# Shaping a nanobody against an archaeal metallopeptidase domain

A tyrosine closes the chain of the metallopeptidase domain-containing protein from a Candidatus Woesearchaeota archaeon, and it borders the site considered here, a surface of helices and loops. Every structure and outcome below is computed: the complexes are predicted and judged at their interface, and nothing is measured.

Target sequence: MEKRIIALARKAFHLFPHKIDEPKFKVLERDEFEDLLLKSPIIKHHKEDIDFSPALSCFKGDNVEVCFCPEIIRHFNEKDDFIIALALHELYHIWNRIMVNSEEEAIMSENLVHYELGKDFPEYAKLLY

Starting nanobody: QVQLQESGGGLVQPGGSLRLSCAASGLTIRNYTMGWFRQAPGKEREFVAMILPLVGFTDYADSVKGRFTISRDNGKNTVYLQMDSLKPEDTAVYYCAAARARGFGLRSEARYDSWGQGTQVTVSS

Numbering is sequential along each chain rather than following an antibody scheme. Substitutions always belong to the nanobody, and each step is made from, and compared with, the best design so far.

## The CDR3 pocket and the CDR2 helix face

The first step pairs Pro53Ala with Phe104Trp. In CDR2, Pro53 rests on the target's Ile107 and Asn111, hydrogen-bonding to the latter through its backbone. In CDR3, Phe104 occupies a pocket formed by the target's Pro54, Phe76, Leu86, His89, Leu128 and Tyr129. Predicted affinity decreases, and the variant cannot be placed reliably. Tryptophan may be too large for the pocket, although losing proline's rigidity could also matter.

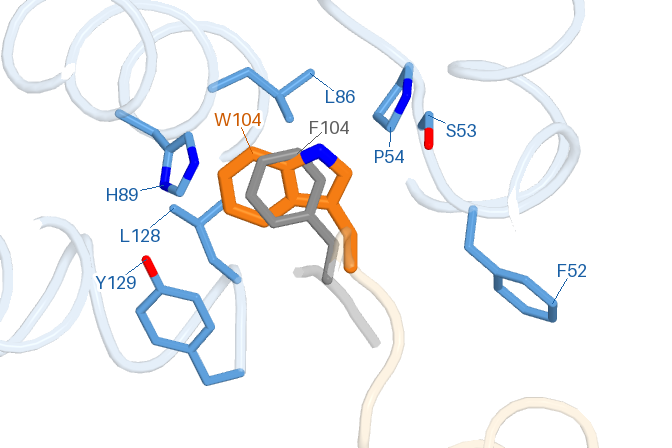
Phe104Trp near target Pro54, Leu86, His89 and Leu128, with the old side chain gray, the new one orange and target residues blue. Dashes in these pictures mark polar contacts in a single prediction; the text counts only contacts that most of the models share.

Pro53Leu and Leu54Tyr next alter neighbors that both touch the target's Ile107. The variant scores about level with the start, which remains the best design so far. Its placement is uncertain, so this says little about either side chain.

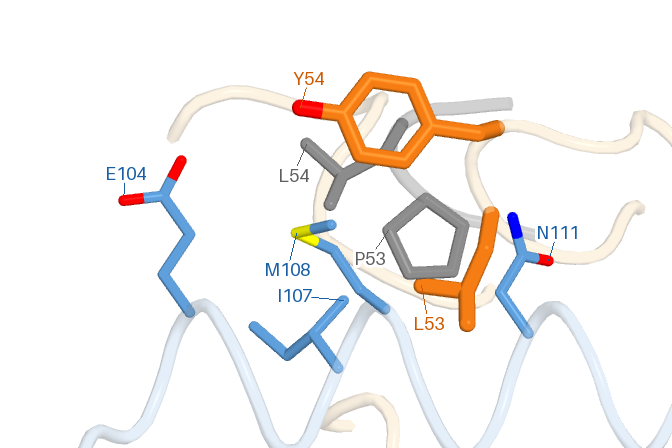
Leu54Tyr and Pro53Leu beside target Ile107, Met108 and Asn111.

Phe57Leu replaces a CDR2 ring lying against the target's Tyr115, while Leu106Phe enlarges a CDR3 residue that grazes Tyr129. Predicted affinity increases, and both are carried forward. Leu57 reaches His114 as well as Tyr115, and Phe106 packs against Tyr129, as does the binder's Asp59. The binder's Phe104 trades Tyr129 for His114. Closer packing around these target rings plausibly outweighs a lost salt bridge from framework Asp62 to the target's Lys126.

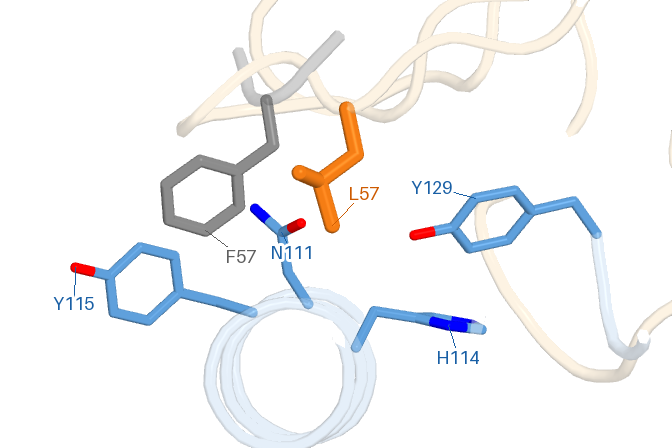
Phe57Leu among target His114, Tyr115 and Tyr129.

Leu57Lys, Arg100Tyr and Arg107His follow. Leu57 holds the contacts just described, and in CDR3, Arg100 touches the target's His46 and forms salt bridges with Glu48 and Asp49, while Arg107 skims Lys126 and Tyr129. The variant scores far below the best design so far and has no dependable pose. Putting charge into a packed position and removing it from an acidic patch could both be costly.

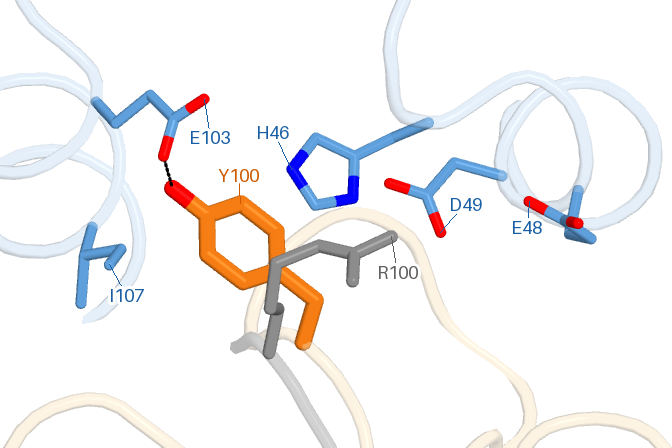
Arg100Tyr near target His46, Glu48, Asp49 and Glu103.

Leu52Thr and Leu57Arg change CDR2 leucines that share the target's His114, with Leu57 also on Tyr115. Predicted affinity decreases sharply, again without a trustworthy pose. As in the lysine variant, a positive charge at binder position 57 may suit these rings poorly, though threonine's shorter reach is another candidate.

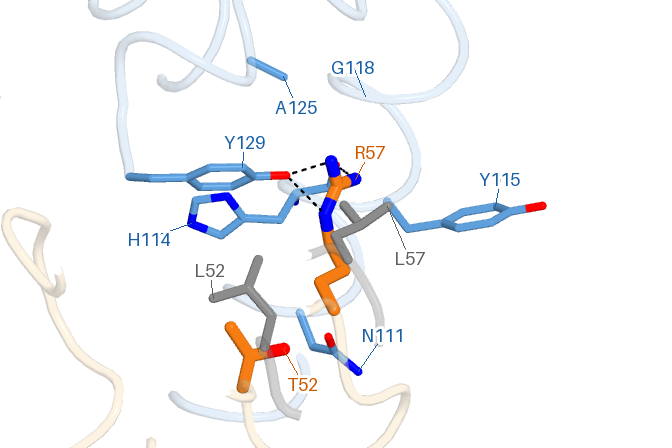
Leu57Arg and Leu52Thr around target Asn111, His114 and Tyr115.

The next step combines Val55Ile, Asp59Gln and Ala101Val. Val55 lies on the target's Tyr115 and Asp59 on Tyr129, while Ala101 brushes Ile107 and Glu110. The variant underperforms in silico. Each replacement is larger, so crowding is conceivable, but the model is too uncertain to show it.

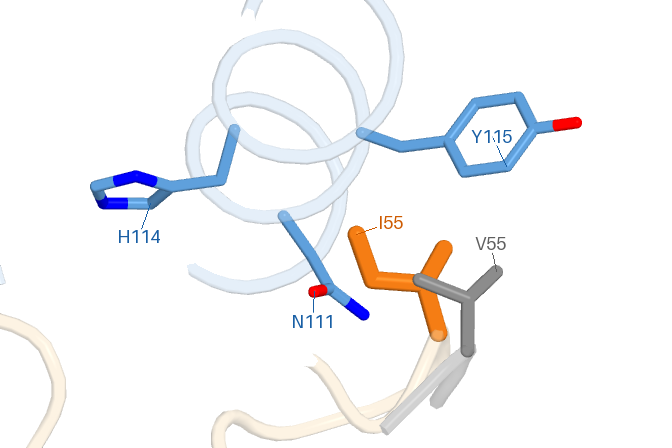
Val55Ile near target Asn111, His114 and Tyr115, with the variant laid onto the earlier design's pose.

Leu54Phe enlarges a residue now resting on the target's Met108 and Asn111, and Asp113Ser removes a CDR3 charge close to the target's Glu48. This pair outperforms the best design so far in silico and is kept. Phe54 covers Ile107 and Met108, and Ser113 makes no lasting contact. Broader nonpolar packing and relief of like-charge repulsion may both help, even though the binder's Pro53 loses its hydrogen bond.

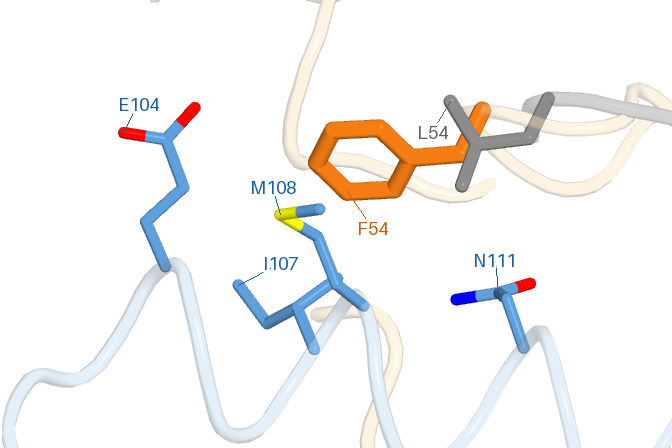
Leu54Phe beside target Ile107, Met108 and Asn111.

## The charged rim and the CDR3 loop

Arg30His alters a CDR1 residue that forms a salt bridge with the target's Glu104, and Asp59Ser shortens one that lies on Tyr129. The decrease in predicted affinity is large. Neither new residue keeps a steady contact, and the binder's Phe54 leaves Ile107. The shorter side chains apparently cannot reach their former partners.

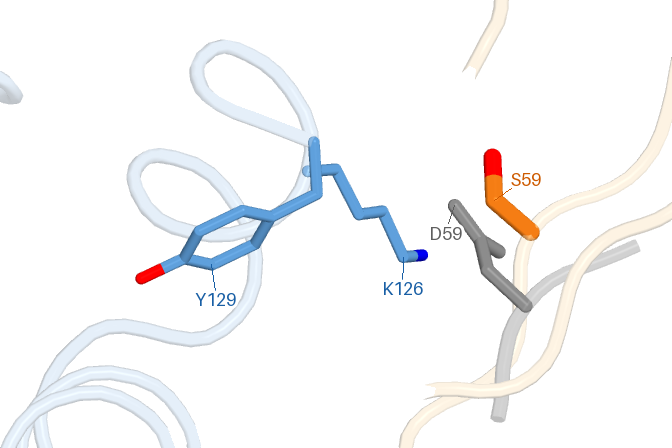
Asp59Ser near target Lys126 and Tyr129.

Arg102Asn and Phe104Thr come next. Arg102 touches the target's Ile43 and hydrogen-bonds to the backbone of Lys44, while Phe104 fills its pocket and makes a backbone hydrogen bond with Phe52. The variant scores below the best design so far. Asn102 finds Ile42 and a hydrogen bond to Asp49. Thr104 keeps the backbone bond and adds a hydrogen bond to Leu128, but no longer reaches Leu86, His89 or His114. New polar bonds seem not to compensate for a partly emptied pocket.

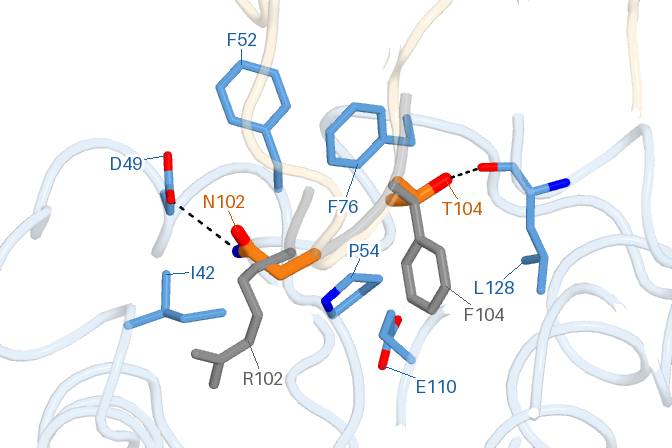
Phe104Thr and Arg102Asn among target Ile42, Asp49, Pro54, Phe76 and Leu128.

Arg100Lys, Gly103His and Arg107Leu all fall in CDR3. Arg100 engages the target's His46, Glu48 and Asp49, Gly103 passes lightly by Phe52, Ser53, Glu110 and His114, and Arg107 grazes Tyr129. Predicted affinity decreases. His103 packs on Phe52 and hydrogen-bonds to His45 and Ser53, and Leu107 settles on Tyr129. However, Lys100 forms no salt bridges, and the binder's Gly105 loses its backbone hydrogen bond with Leu128. These losses probably outweigh the gains.

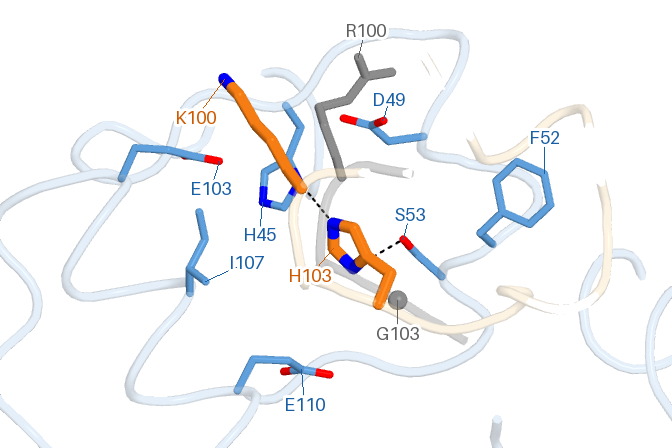
Gly103His and Arg100Lys near target His45, Asp49, Phe52, Ser53 and Glu103.

Pro53Val changes a residue on the target's Asn111, and Phe106Leu restores the original residue beside Tyr129. The pair underperforms in silico. Val53 hardly meets Asn111, although the binder's Leu52 and Val55 move onto it and Phe54 leaves Ile107. Leu106 still contacts Tyr129. Leucine may be a poorer partner for tyrosine than a ring is, but the contacts do not settle the cause.

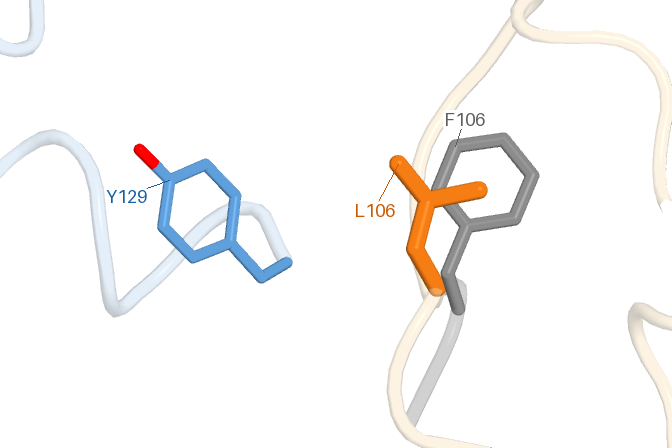
Phe106Leu beside target Tyr129.

Phe54Glu puts a charge where a ring covers the target's Ile107 and Met108, and Gly103Asn adds a side chain beside Phe52 and Ser53. The result scores below the best design so far. Glu54 touches only Asn111, while Asn103 packs on Phe52 and hydrogen-bonds to Ser53. The binder also loses the Arg30 salt bridge and the packing of Phe106 on Tyr129. Uncovering the nonpolar patch is a likely cost.

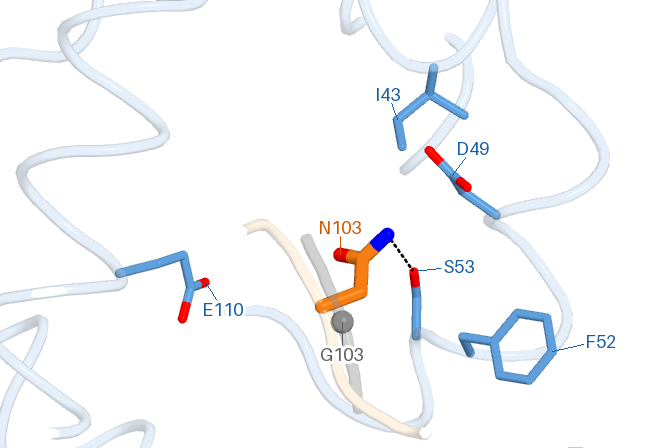
Gly103Asn near target Asp49, Phe52 and Ser53.

Arg107Tyr and Arg111Trp exchange CDR3 arginines for aromatics. Arg107 only skims the target's Tyr129, whereas Arg111 lies on Phe52 and pairs with Asp49. Predicted affinity decreases steeply, and no reliable complex emerges. Added bulk or lost positive charge near an acidic surface could be responsible.

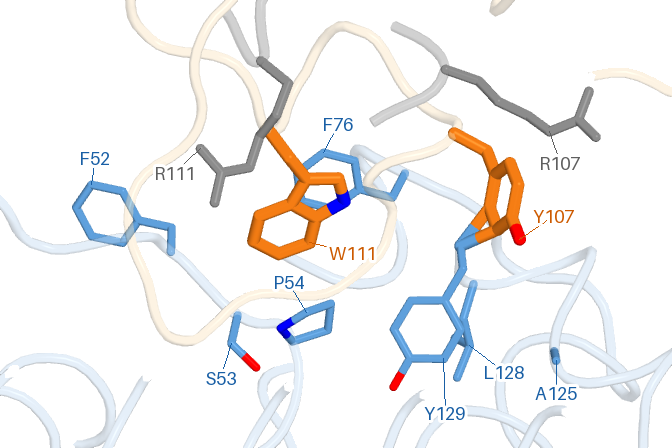
Arg111Trp and Arg107Tyr near target Phe52, Phe76 and Tyr129.

## Around the helix and the terminal tyrosine

Asn31Met, Pro53Val and Ala99Leu are made together. In CDR1, Asn31 brushes the target's Glu104 and Ile107. Pro53 lies on Asn111, and Ala99 in CDR3 has no steady contact. The variant scores above the best design so far, and all three are carried forward. Met31 packs on Glu104, Val53 only grazes Asn111, and Leu99 stays off the target. The binder's Leu52 and Val55 gain Asn111 and Phe54 trades Ile107 for Leu112, while Arg100 loses His46 and Glu48. A better seating of CDR2 may contribute, but Pro53Val also appeared in a lower-scoring variant and cannot take the credit alone.

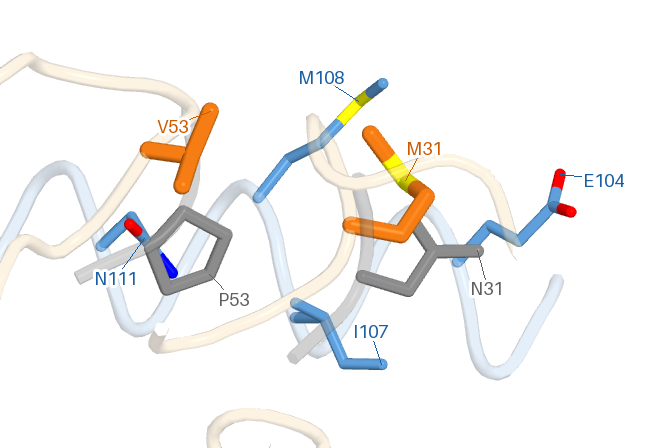
Asn31Met and Pro53Val along target Glu104, Ile107, Met108 and Asn111.

Asp59Trp and Arg111Val replace residues resting on the target's Tyr129 and Phe52, respectively. The variant underperforms in silico by a wide margin. Both contacts survive and Trp59 also reaches Lys126, yet the binder's Phe104 loses its backbone hydrogen bond with Phe52. The changes may unsettle CDR3 at the pocket.

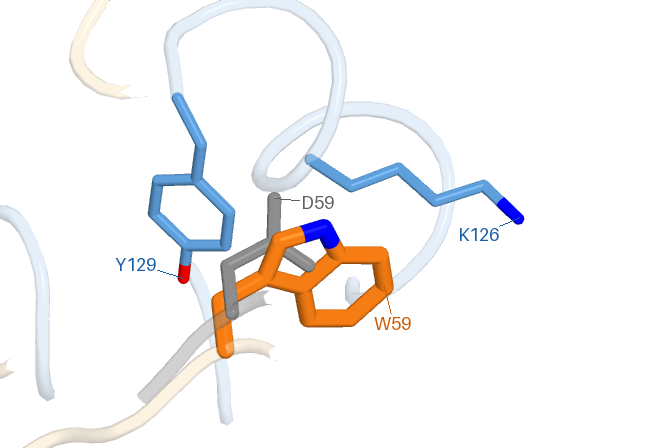
Asp59Trp beside target Lys126 and Tyr129.

Phe54Leu and Leu57Phe restore two starting residues. Phe54 currently spans the target's Met108, Asn111 and Leu112, and Leu57 touches His114 and Tyr129. Predicted affinity decreases greatly. Leu54 misses Leu112, Phe57 exchanges His114 for Gly118, and the binder's Met50 and Val55 lose Tyr129 and Leu112, respectively. The placement of the ring within CDR2 seems to matter, since overall composition is unchanged.

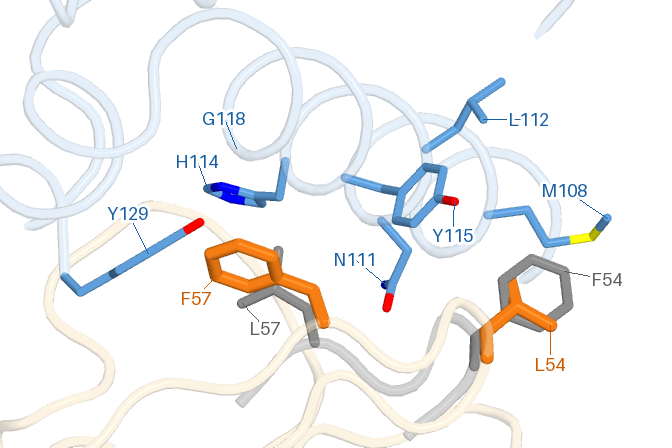
Phe54Leu and Leu57Phe along target Met108, Leu112, His114, Gly118 and Tyr129.

Leu52Pro, Gly103Leu and Gly105Asn touch both main loops. Leu52 packs on the target's Asn111 and His114, Gly103 passes close to Phe52 and Ser53, and Gly105 bonds to the backbone of Leu128. The variant scores far below the best design so far. The nanobody shifts: Pro52 keeps only His114, Leu103 meets Asp49, and Asn105 lacks the backbone bond. The binder's Met31, Met50 and Phe54 also lose contacts. The glycines probably permit a loop shape that larger residues disturb, though proline may distort CDR2 too.

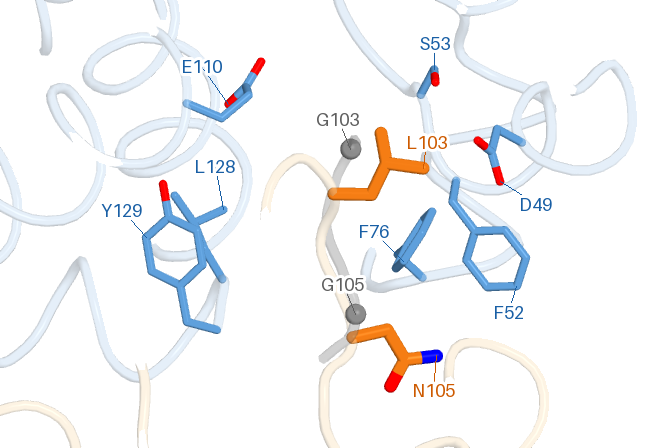
Gly103Leu and Gly105Asn near target Asp49, Phe52, Phe76 and Leu128.

Val53Gly, Leu57Phe and Arg111Lys alter a light contact with the target's Asn111, the packing on His114 and Tyr129, and the packing on Phe52, respectively. The variant underperforms heavily in silico. Gly53 still grazes Asn111, and Lys111 keeps Phe52 while forming a salt bridge with Asp49. Phe57 again leaves His114 for Gly118, and the binder's Phe54 loses Leu112. The recurrence suggests that phenylalanine at 57 fits poorly, although it is never tested alone.

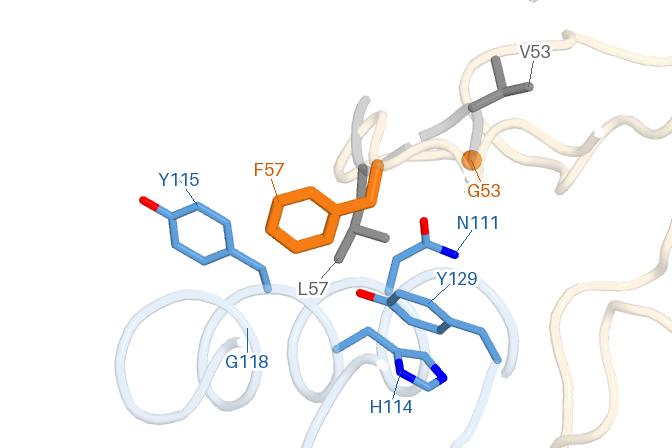
Leu57Phe and Val53Gly near target Asn111, His114, Gly118 and Tyr129.

## What the target asks of a binder

The best design overall carries Asn31Met, Pro53Val, Leu54Phe, Phe57Leu, Ala99Leu, Leu106Phe and Asp113Ser. It scores far above the start, and its interface is predicted with confidence.

Final nanobody: QVQLQESGGGLVQPGGSLRLSCAASGLTIRMYTMGWFRQAPGKEREFVAMILVFVGLTDYADSVKGRFTISRDNGKNTVYLQMDSLKPEDTAVYYCAALRARGFGFRSEARYSSWGQGTQVTVSS

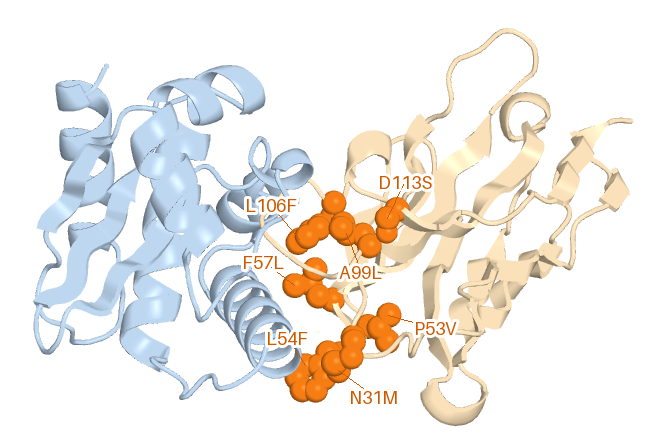
The final complex, with the target pale blue, the binder pale orange and side chains that differ from the start as orange spheres.

Because the substitutions come in groups, individual preferences are inferences. In CDR3, the predictions favor phenylalanine at 104, filling the pocket of target Pro54, Phe76, Leu86, His89, His114 and Leu128. They favor glycines on either side, with the binder's backbone at 104 and 105 bonded to the target's Phe52 and Leu128.

Along the helix, the predictions favor nonpolar CDR2 side chains: phenylalanine at 54 over the target's Met108 and Leu112, valine at 55 on Tyr115, and leucines at 52 and 57 on His114. The terminal Tyr129 is best surrounded by the binder's Met50, Leu57, Asp59, Phe106 and Arg107. At the rim, they favor arginines at 100 and 102 for the target's Glu103, arginine at 111 on Phe52, methionine at 31 on Glu104, and a neutral residue at 113.

The predictions disfavor charge at binder positions 54 and 57, a ring at 57, resizing residue 104, replacing its flanking glycines, and giving up the CDR3 arginines. A new hydrogen bond or salt bridge is not expected to help when it comes at the expense of this packing.